User: I'm looking at a patch on a bacterial FHA domain, a fold best known for recognizing phosphothreonine. It seems awkward: nonpolar residues such as Val49, Leu58, Ile59 and Ile77 lie beside acids such as Glu60 and Asp78. What does a binder have to solve there?

Advisor: It has to cover the nonpolar part with side chains that don't mind losing water, and still give the acids suitable partners. An unpaired charge buried in the middle is costly, and so is a second negative charge close to an acid.

User: Here is the material, then. The target is the FHA domain-containing protein from Variovorax.
Target sequence: MTELPTLLIEHPSGFTELHTLRAPTTRVGRARGNDVTLDDARVSREHAVITVDGAFVLIEDLGSRNGVFVNGRKVTIDALASGDVVTIGDSTLRFTSQHTDYSHIEAEPLSSVPGLRFLPDDTRDTEK
The binder is a nanobody.
Starting binder sequence: QVQLQESGGGLVQAGGSLRLSCAASGSLSSIKLTGWYRQAPGKEREQVAGILSNGTTIYADSVKGRFTISRDNDTVYLQMNSLKPEDTAVYYCAAAVSIRNRPPGNWDYWGQGTQVTVSS

The two are predicted to dock like this:
Amino acid sequence: MTELPTLLIEHPSGFTELHTLRAPTTRVGRARGNDVTLDDARVSREHAVITVDGAFVLIEDLGSRNGVFVNGRKVTIDALASGDVVTIGDSTLRFTSQHTDYSHIEAEPLSSVPGLRFLPDDTRDTEK
Amino acid sequence: QVQLQESGGGLVQAGGSLRLSCAASGSLSSIKLTGWYRQAPGKEREQVAGILSNGTTIYADSVKGRFTISRDNDTVYLQMNSLKPEDTAVYYCAAAVSIRNRPPGNWDYWGQGTQVTVSS
Repeated sequence: MTELPTLLIEHPSGFTELHTLRAPTTRVGRARGNDVTLDDARVSREHAVITVDGAFVLIEDLGSRNGVFVNGRKVTIDALASGDVVTIGDSTLRFTSQHTDYSHIEAEPLSSVPGLRFLPDDTRDTEK
Repeated sequence: QVQLQESGGGLVQAGGSLRLSCAASGSLSSIKLTGWYRQAPGKEREQVAGILSNGTTIYADSVKGRFTISRDNDTVYLQMNSLKPEDTAVYYCAAAVSIRNRPPGNWDYWGQGTQVTVSS
């Protein structure tokens, strides 16, 4: 049985949902007309698009105000591999696929991404 | 307008290597994705490999670890190592200006194809 790729979406509220990528194109943004609606003021109305063409699963930033991040690296366009985490505004979208034959340009460390923070990794805990 | 021309196909024994080239006439500056498809007799055309404008590479499961796609200016290459009889197909170069709102497999530019035959 062939499984379609999925996005596990974690909203800022903590609400999670699973979106199955059934269509060739999945529009992501704050506007209700998108296929994935992110209720988040930091998300542009039409923020990103995910395109599935066989093994090619691509994400493209549609000129958003705050950008699209794949594993902490800001991208204009990138390919998604299973396990990749997309960050849009304060929402995260974890991509899962049965196809894992992607290679990526080495990403910059997350510490170089302005404004990004990780919960519950608080470096103060390791000192204090 | 971009025209694509493949070269480097031919007959090779199993376990051998070939390097395919795809030369572009015209500007590739607006191209977001270039790649290779192949079609074996009696089968549907399938993706082989792709390379994005930012250098990110993508491979089909069947060729992972054996094929390498690369791009140098207006030429895209496919290095094919450890070739198997099931790699026998016509290989097509393709390019897309945009990936949004595009049906699968419907790219903007296609080459004419180059035959690769792998004998046992």
How far can the answers be trusted?

Advisor: Treat them as forecasts. Nothing here was tested in the lab: the structures are computed, and so is every effect on binding. Residues are numbered sequentially along each chain, not by an antibody scheme. The starting nanobody is the first current lead, and the model can't settle on how it sits against the target.

User: Start with CDR3. Would Arg102Val be considered an affinity-maturing change?

Advisor: Yes, it is predicted to mature affinity, so Val102 is carried forward. There is no reliable earlier contact to compare with. In the new model, Val102 only grazes the target's Thr25 and Thr51. Removing a positive charge that had no clear partner may help, but that is an inference.

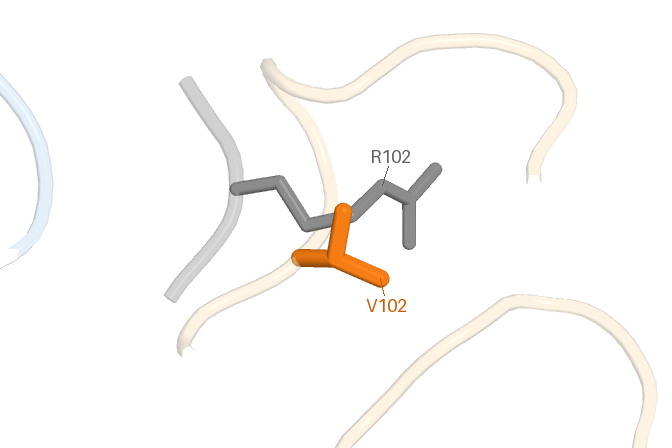
Arg102Val, with the old side chain in gray and the new one in orange; no target residue, which would be blue, is close enough to be drawn. Only one of the repeated predictions is pictured each time, with dashes for its possible hydrogen bonds; the text goes by what most predictions agree on, which may be fewer bonds.

User: Now four changes on that lead: Thr57Ser and Ile58Trp in CDR2, with Ile99Leu and Arg100Asn in CDR3. Does this mutant leave the binder binding the target better or worse?

Advisor: Worse, by prediction, so the lead stays. In the lead, Thr57 rests on the target's Ala107, and Ile58 on its Phe56, Ala79 and Tyr102. Ile99 covers target Val49, Thr51, Leu58, Ile59 and Glu60, and its backbone hydrogen-bonds to Glu60. Arg100 pairs with target Glu46 and touches Leu62. The mutant has no dependable pose, so its contacts can't be read. Trp58 may simply be too bulky where Ile fits, but the four changes can't be separated.

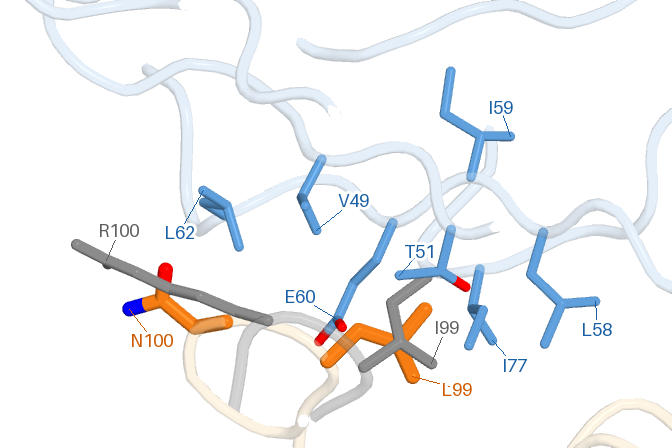
Ile99Leu and Arg100Asn, drawn with target residues including Val49, Leu58, Glu60 and Leu62.

User: Is binding to the target diminished in the Ser53Thr variant, a single change in CDR2?

Advisor: No, it is predicted to be undiminished, but not improved either, so the change isn't adopted. Ser53 lightly touches the target's Ile77, and Thr53 does the same. Nearby, binder Asn54 loses its side-chain hydrogen bond to the backbone of Ile77. Thr keeps the hydroxyl and adds only a methyl group, which probably explains why so little happens.

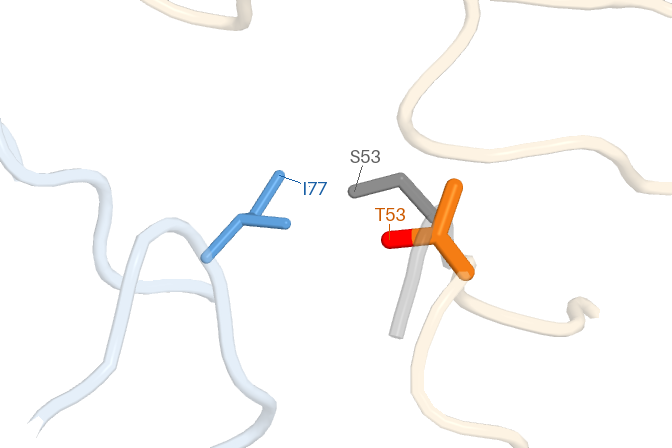
Ser53Thr beside target Ile77.

User: Next, Asn54Ile, Ile58Leu and Tyr59Phe in CDR2, together with Val97Pro in CDR3. Is that set affinity-maturing?

Advisor: No, affinity is expected to stay flat, and the lead is unchanged. Asn54 gives up its bond to the backbone of target Ile77, while Ile54 packs against Asp78. Leu58 keeps all of Ile58's contacts with target Phe56, Ala79 and Tyr102, plausibly because the two side chains are similarly nonpolar and similar in size. Position 59 still brushes Phe56, and position 97 still brushes Glu60. Elsewhere, binder Thr56 and Thr57 gain hydrogen bonds to target Asp78 and Ser103, while Lys32 and Ile99 each lose a packing contact.

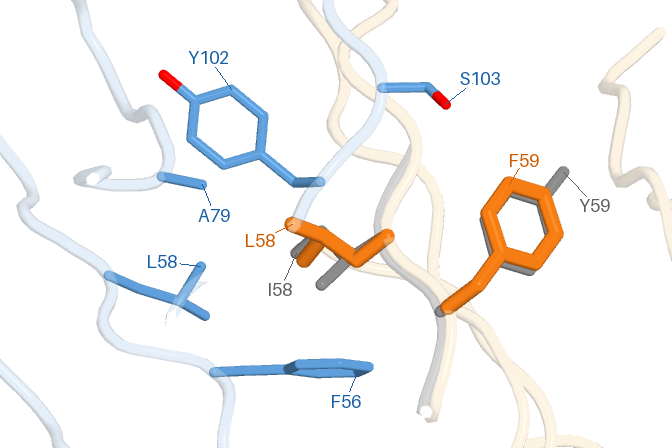
Ile58Leu and Tyr59Phe near target Phe56, Leu58, Ala79, Tyr102 and Ser103.

User: Tell me whether Lys32Leu in CDR1, with Thr56Arg and Tyr59Asn in CDR2, leaves the binder better or worse than the current lead.

Advisor: Better, the model predicts, and all three are carried forward. Lys32 had a salt bridge with target Glu60 and lay on Thr76 and Ile77; Leu32 gives up the charge pair but packs on all three. Thr56 had only light contacts, whereas Arg56 forms a salt bridge with target Asp78 and packs on Ala79. Asn59 loses Tyr59's faint touches, and binder Lys64 loses a hydrogen bond to Asp101. Arg's positive charge suits Asp78, though its share of the gain can't be isolated.

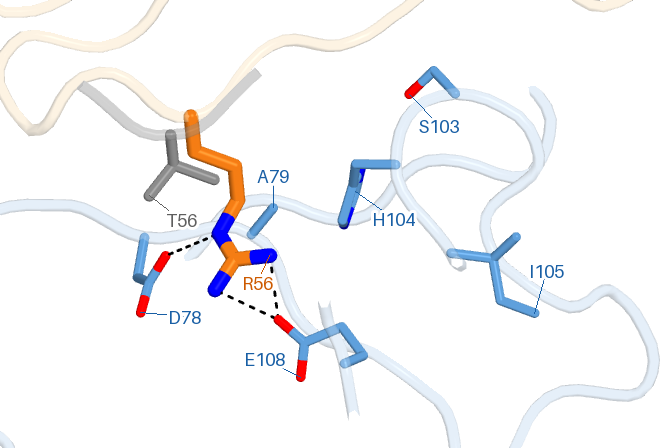
Thr56Arg near target Asp78, Ala79, Ser103, His104, Ile105 and Glu108.

User: Is binding diminished when that lead takes Leu32Val, Thr57Glu, Ile99Phe and Arg100Leu together?

Advisor: Yes, diminished, according to the prediction, so none is kept. The binder shifts. Val32 loses Leu32's contacts with target Glu60 and Thr76, and Phe99 loses Ile99's backbone hydrogen bond to Glu60 and its packing on Val49. Leu100 does reach Val49, Glu60 and Leu62. Arg56 no longer pairs with Asp78. Glu57 now lies near target Asp101, and two negative charges there may add to the cost, although the changes came as a group.

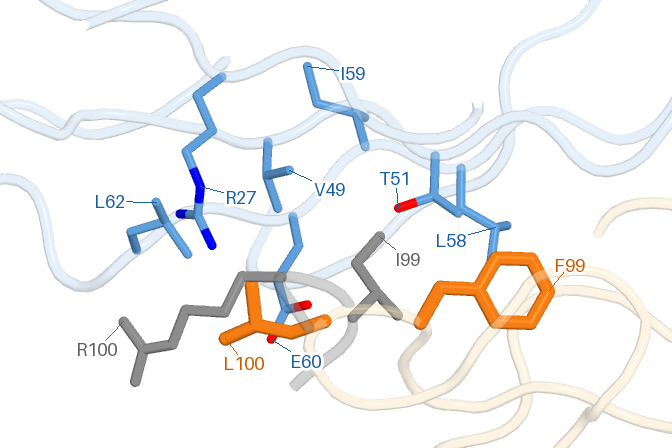
Ile99Phe and Arg100Leu among target residues including Val49, Thr51, Leu58, Glu60 and Leu62.

User: Back to a single CDR3 change. Would Pro104Gly mature affinity?

Advisor: Yes, it is predicted to, and Gly104 joins the lead. Pro104 packed on the target's Pro24 and Thr51, while Gly104 has no steady contact of its own. Its neighbor Pro103 takes over both residues, and the backbone of Arg100 gains a hydrogen bond to target Thr25. Gly is smaller and more flexible than Pro, so it may let the loop settle more favorably.

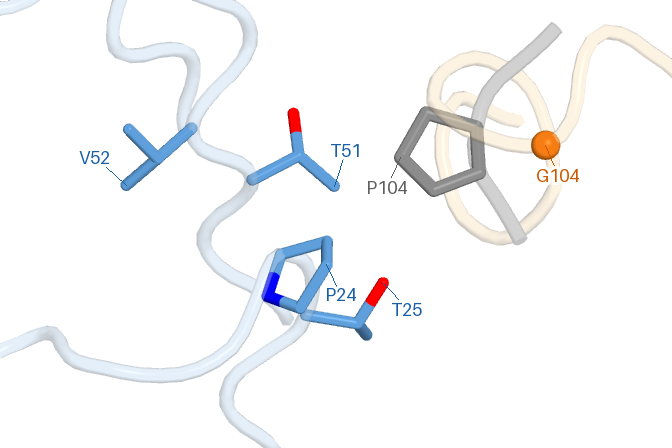
Pro104Gly near target Pro24, Thr25, Thr51 and Val52.

User: Take Leu52Trp and Asn59Arg in CDR2 with Ser98Asn and Ile99Leu in CDR3. Better or worse than the current lead?

Advisor: Much worse, as modelled, so the lead stands. Leu52 covered target Leu58, Ile77, Asp78 and Ala79; Trp52 keeps only Ala79. Ser98 loses its hydrogen bond to Glu60, and Leu99 lacks Ile99's backbone bond to the same residue. Arg59 does gain a salt bridge with target Asp101 and a backbone bond with His99. That new charge pair probably doesn't repay the contacts lost at the center, but no single change can be blamed.

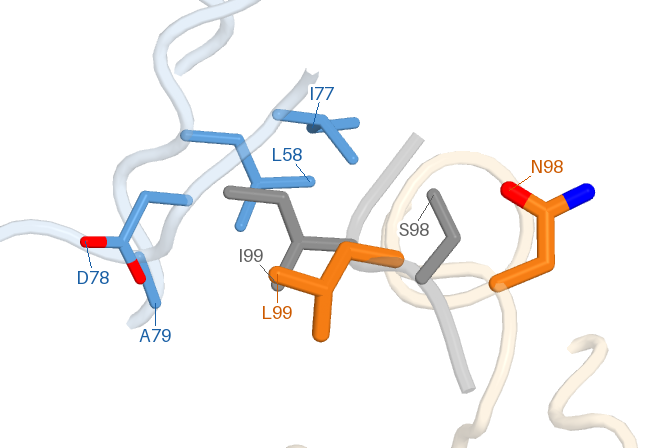
Ile99Leu and Ser98Asn near target Leu58, Ile77, Asp78 and Ala79.

User: Is binding to the target diminished in the Val97Tyr variant, changed only in CDR3?

Advisor: No, it is predicted to be about equal, so Val97 stays for now. Val97 only skims target Glu60, and Tyr97 does no more, even though the binder shifts slightly in the model. A side chain with so little contact probably has little influence, whatever its size.

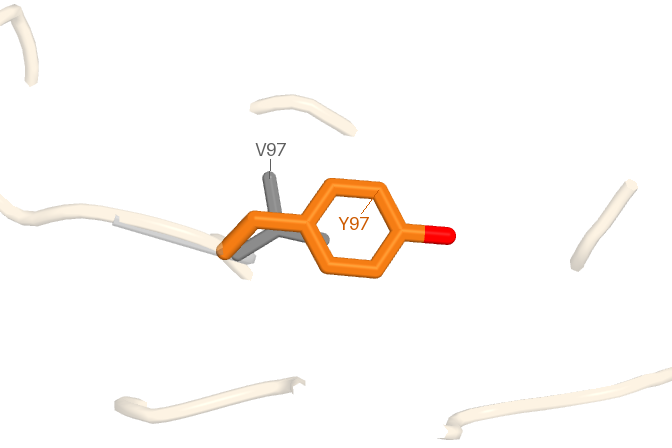
Val97Tyr, with no target residue close enough to be drawn.

User: And Arg56Lys in CDR2, on its own: is it affinity-maturing?

Advisor: Yes, the prediction is that it matures affinity, and Lys56 enters the lead. Both side chains are positive, and both form the salt bridge with target Asp78. Arg56 also hydrogen-bonded to the backbone of Ala79, which Lys56 does not, and binder Ile99 loses its contact with Ile77. The pose moves as well. Retained charge explains why Lys is tolerated; the contacts don't show why it should be better.

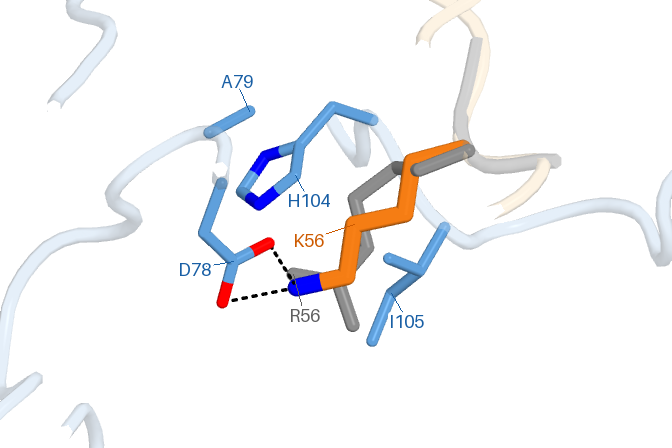
Arg56Lys near target Asp78, Ala79, His104 and Ile105.

User: What about Leu32Met in CDR1? Does it leave binding better or worse?

Advisor: Far worse, by prediction, so Leu32 remains. Leu32 packs on target Glu60, Thr76 and Ile77. Met32 keeps the last two but loses Glu60, while binder Ile99 regains Ile77. Met is more flexible than Leu, so holding it in place may cost more. Even so, these contacts don't account for so large a drop.

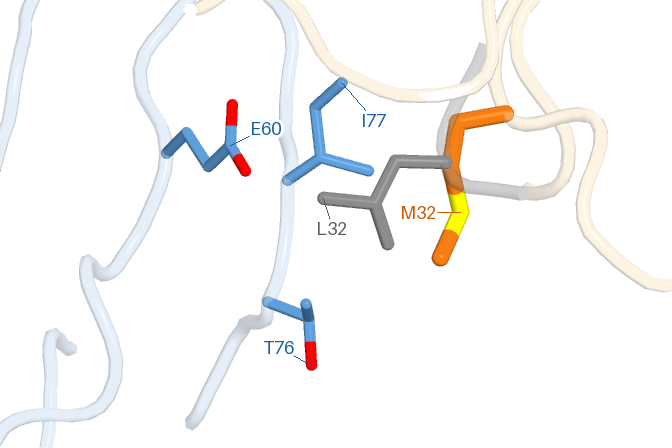
Leu32Met near target Glu60, Thr76 and Ile77.

User: Is binding diminished if the lead takes Ser29Asp in CDR1, Lys56Arg and Asn59Tyr in CDR2, and Arg100Leu in CDR3?

Advisor: No, it is predicted to be enhanced, and the whole set is carried forward. Asp29, like Ser29, has no steady contact. Arg56 keeps the salt bridge with target Asp78 and regains Ala79. Tyr59 loses Asn59's light touch on Phe56. Arg100 packed on target Val49 and Leu62; Leu100 keeps only Val49, though a nonpolar side chain plausibly suits that neighbor. Binder Ile58 and Ile99 also gain contacts with Ala79 and Ile77. The credit can't be divided.

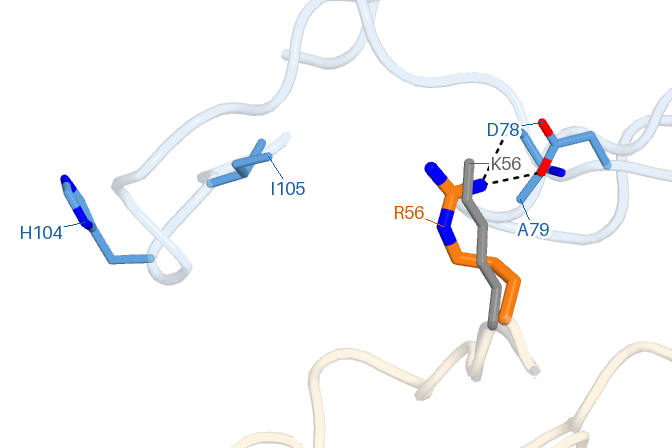
Lys56Arg near target Asp78, Ala79, His104 and Ile105.

User: Now Leu52Pro and Ile58Tyr in CDR2, with Ile99Lys and Leu100Met in CDR3. Would that mature affinity?

Advisor: No, it is predicted to erode affinity severely, and the lead is kept. Pro52 holds only target Ile77, losing Leu58 and Asp78. Tyr58 actually gains contacts, with Leu58 and Tyr102. Lys99 keeps its backbone bond to Glu60 but abandons Val49, Thr51, Leu58, Ile59 and Ile77, and Met100 trades Val49 for Leu62. Binder Asn54 and Ser98 lose their hydrogen bonds too. A charged Lys is probably a poor match for that nonpolar surface, though it was not tried alone.

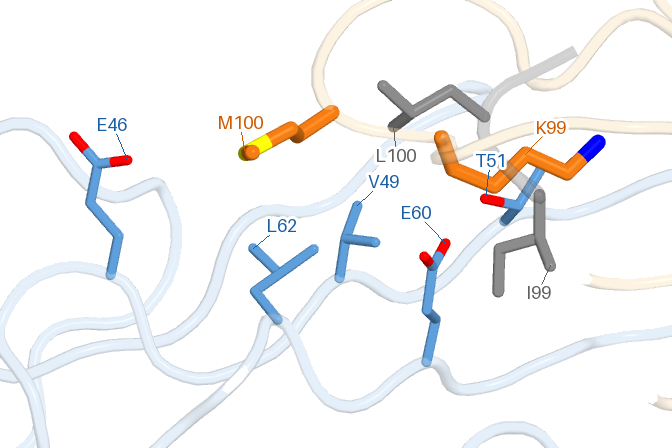
Ile99Lys and Leu100Met near target Glu46, Val49, Thr51, Glu60 and Leu62.

User: Consider Leu33Ile in CDR1, Arg56Lys in CDR2, and Val97Tyr and Asn101Ala in CDR3. Better or worse than the current lead?

Advisor: Better, the model expects, so all four are carried forward. Ile33 still grazes target Leu58 but not Ile77. Lys56 keeps the Asp78 salt bridge and Ala79 packing, loses the hydrogen bond to Ala79's backbone, and lies near the like-charged Arg73. Tyr97 still only brushes Glu60, and position 101 has no steady contact before or after. These small differences don't explain the gain.

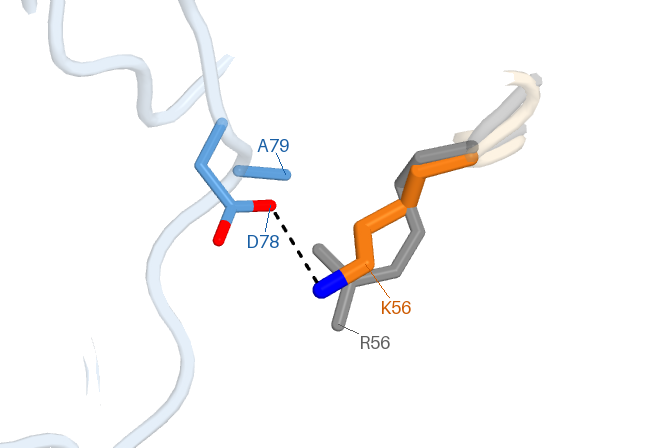
Arg56Lys near target Asp78 and Ala79.

User: Is binding diminished with Leu32Lys in CDR1, Leu52Asp in CDR2 and Ile99Thr in CDR3?

Advisor: Yes, strongly diminished in the prediction, so the lead keeps its residues. Leu32 packs on target Glu60, Thr76 and Ile77; Leu52 on Leu58, Ile77, Asp78 and Ala79; and Ile99 on Val49, Thr51, Leu58, Ile59, Glu60 and Ile77, with its backbone bond to Glu60. The mutant gives no trustworthy pose to compare. Asp52 would bring a negative charge toward Asp78, a likely penalty, but the three effects are tangled together.

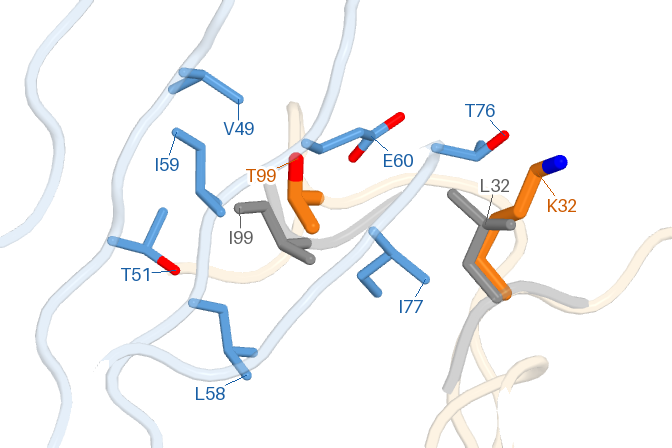
Ile99Thr and Leu32Lys near target residues including Val49, Leu58, Glu60, Thr76 and Ile77.

User: Which design is the overall best, then?

Advisor: It is the lead that gained Ile33, Lys56, Tyr97 and Ala101. It is predicted to bind far better than the starting nanobody, and its modelled pose is now confident.
Final binder sequence: QVQLQESGGGLVQAGGSLRLSCAASGSLDSILITGWYRQAPGKEREQVAGILSNGKTIYADSVKGRFTISRDNDTVYLQMNSLKPEDTAVYYCAAAYSILAVPGGNWDYWGQGTQVTVSS

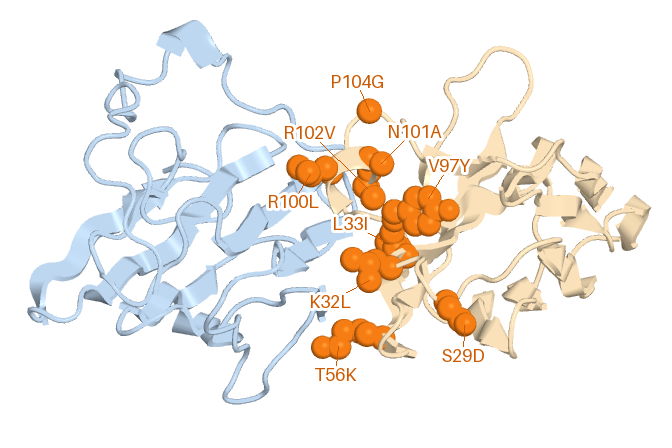
The whole final complex, with the target in pale blue, the binder in pale orange, and side chains that differ from the start as orange spheres.

User: What does this target want from a binder?

Advisor: The predictions favor a nonpolar center with a few well-placed polar contacts. Ile99 is the broadest contact, covering target Val49 through Glu60 as well as Ile77. Leu, Phe, Lys and Thr there all appeared in losing sets, never alone. Leu32 and Leu52 extend that cover. Met32 did badly by itself, while Trp, Pro and Asp at 52 failed only in company. At 58, Ile or Leu seems suitable, while Trp and Tyr came with losses.

Position 56 wants a positive charge for target Asp78. Lys beat Arg when tested alone, but Arg also appeared in a winning set, so the choice between them stays open. Ser98 supplies a hydrogen bond to Glu60, and Asn54 one to the backbone of Ile77, though a set without Asn54 held level. In CDR3, Val102 and Gly104 each helped alone. Leu100 appeared in both a winning and a losing set, so its value is less certain.

Positions 53 and 97 look forgiving. What to avoid is charge or excess bulk in the nonpolar center, and negative side chains facing Asp78 or Asp101. Whether any of these designs really binds is still unknown.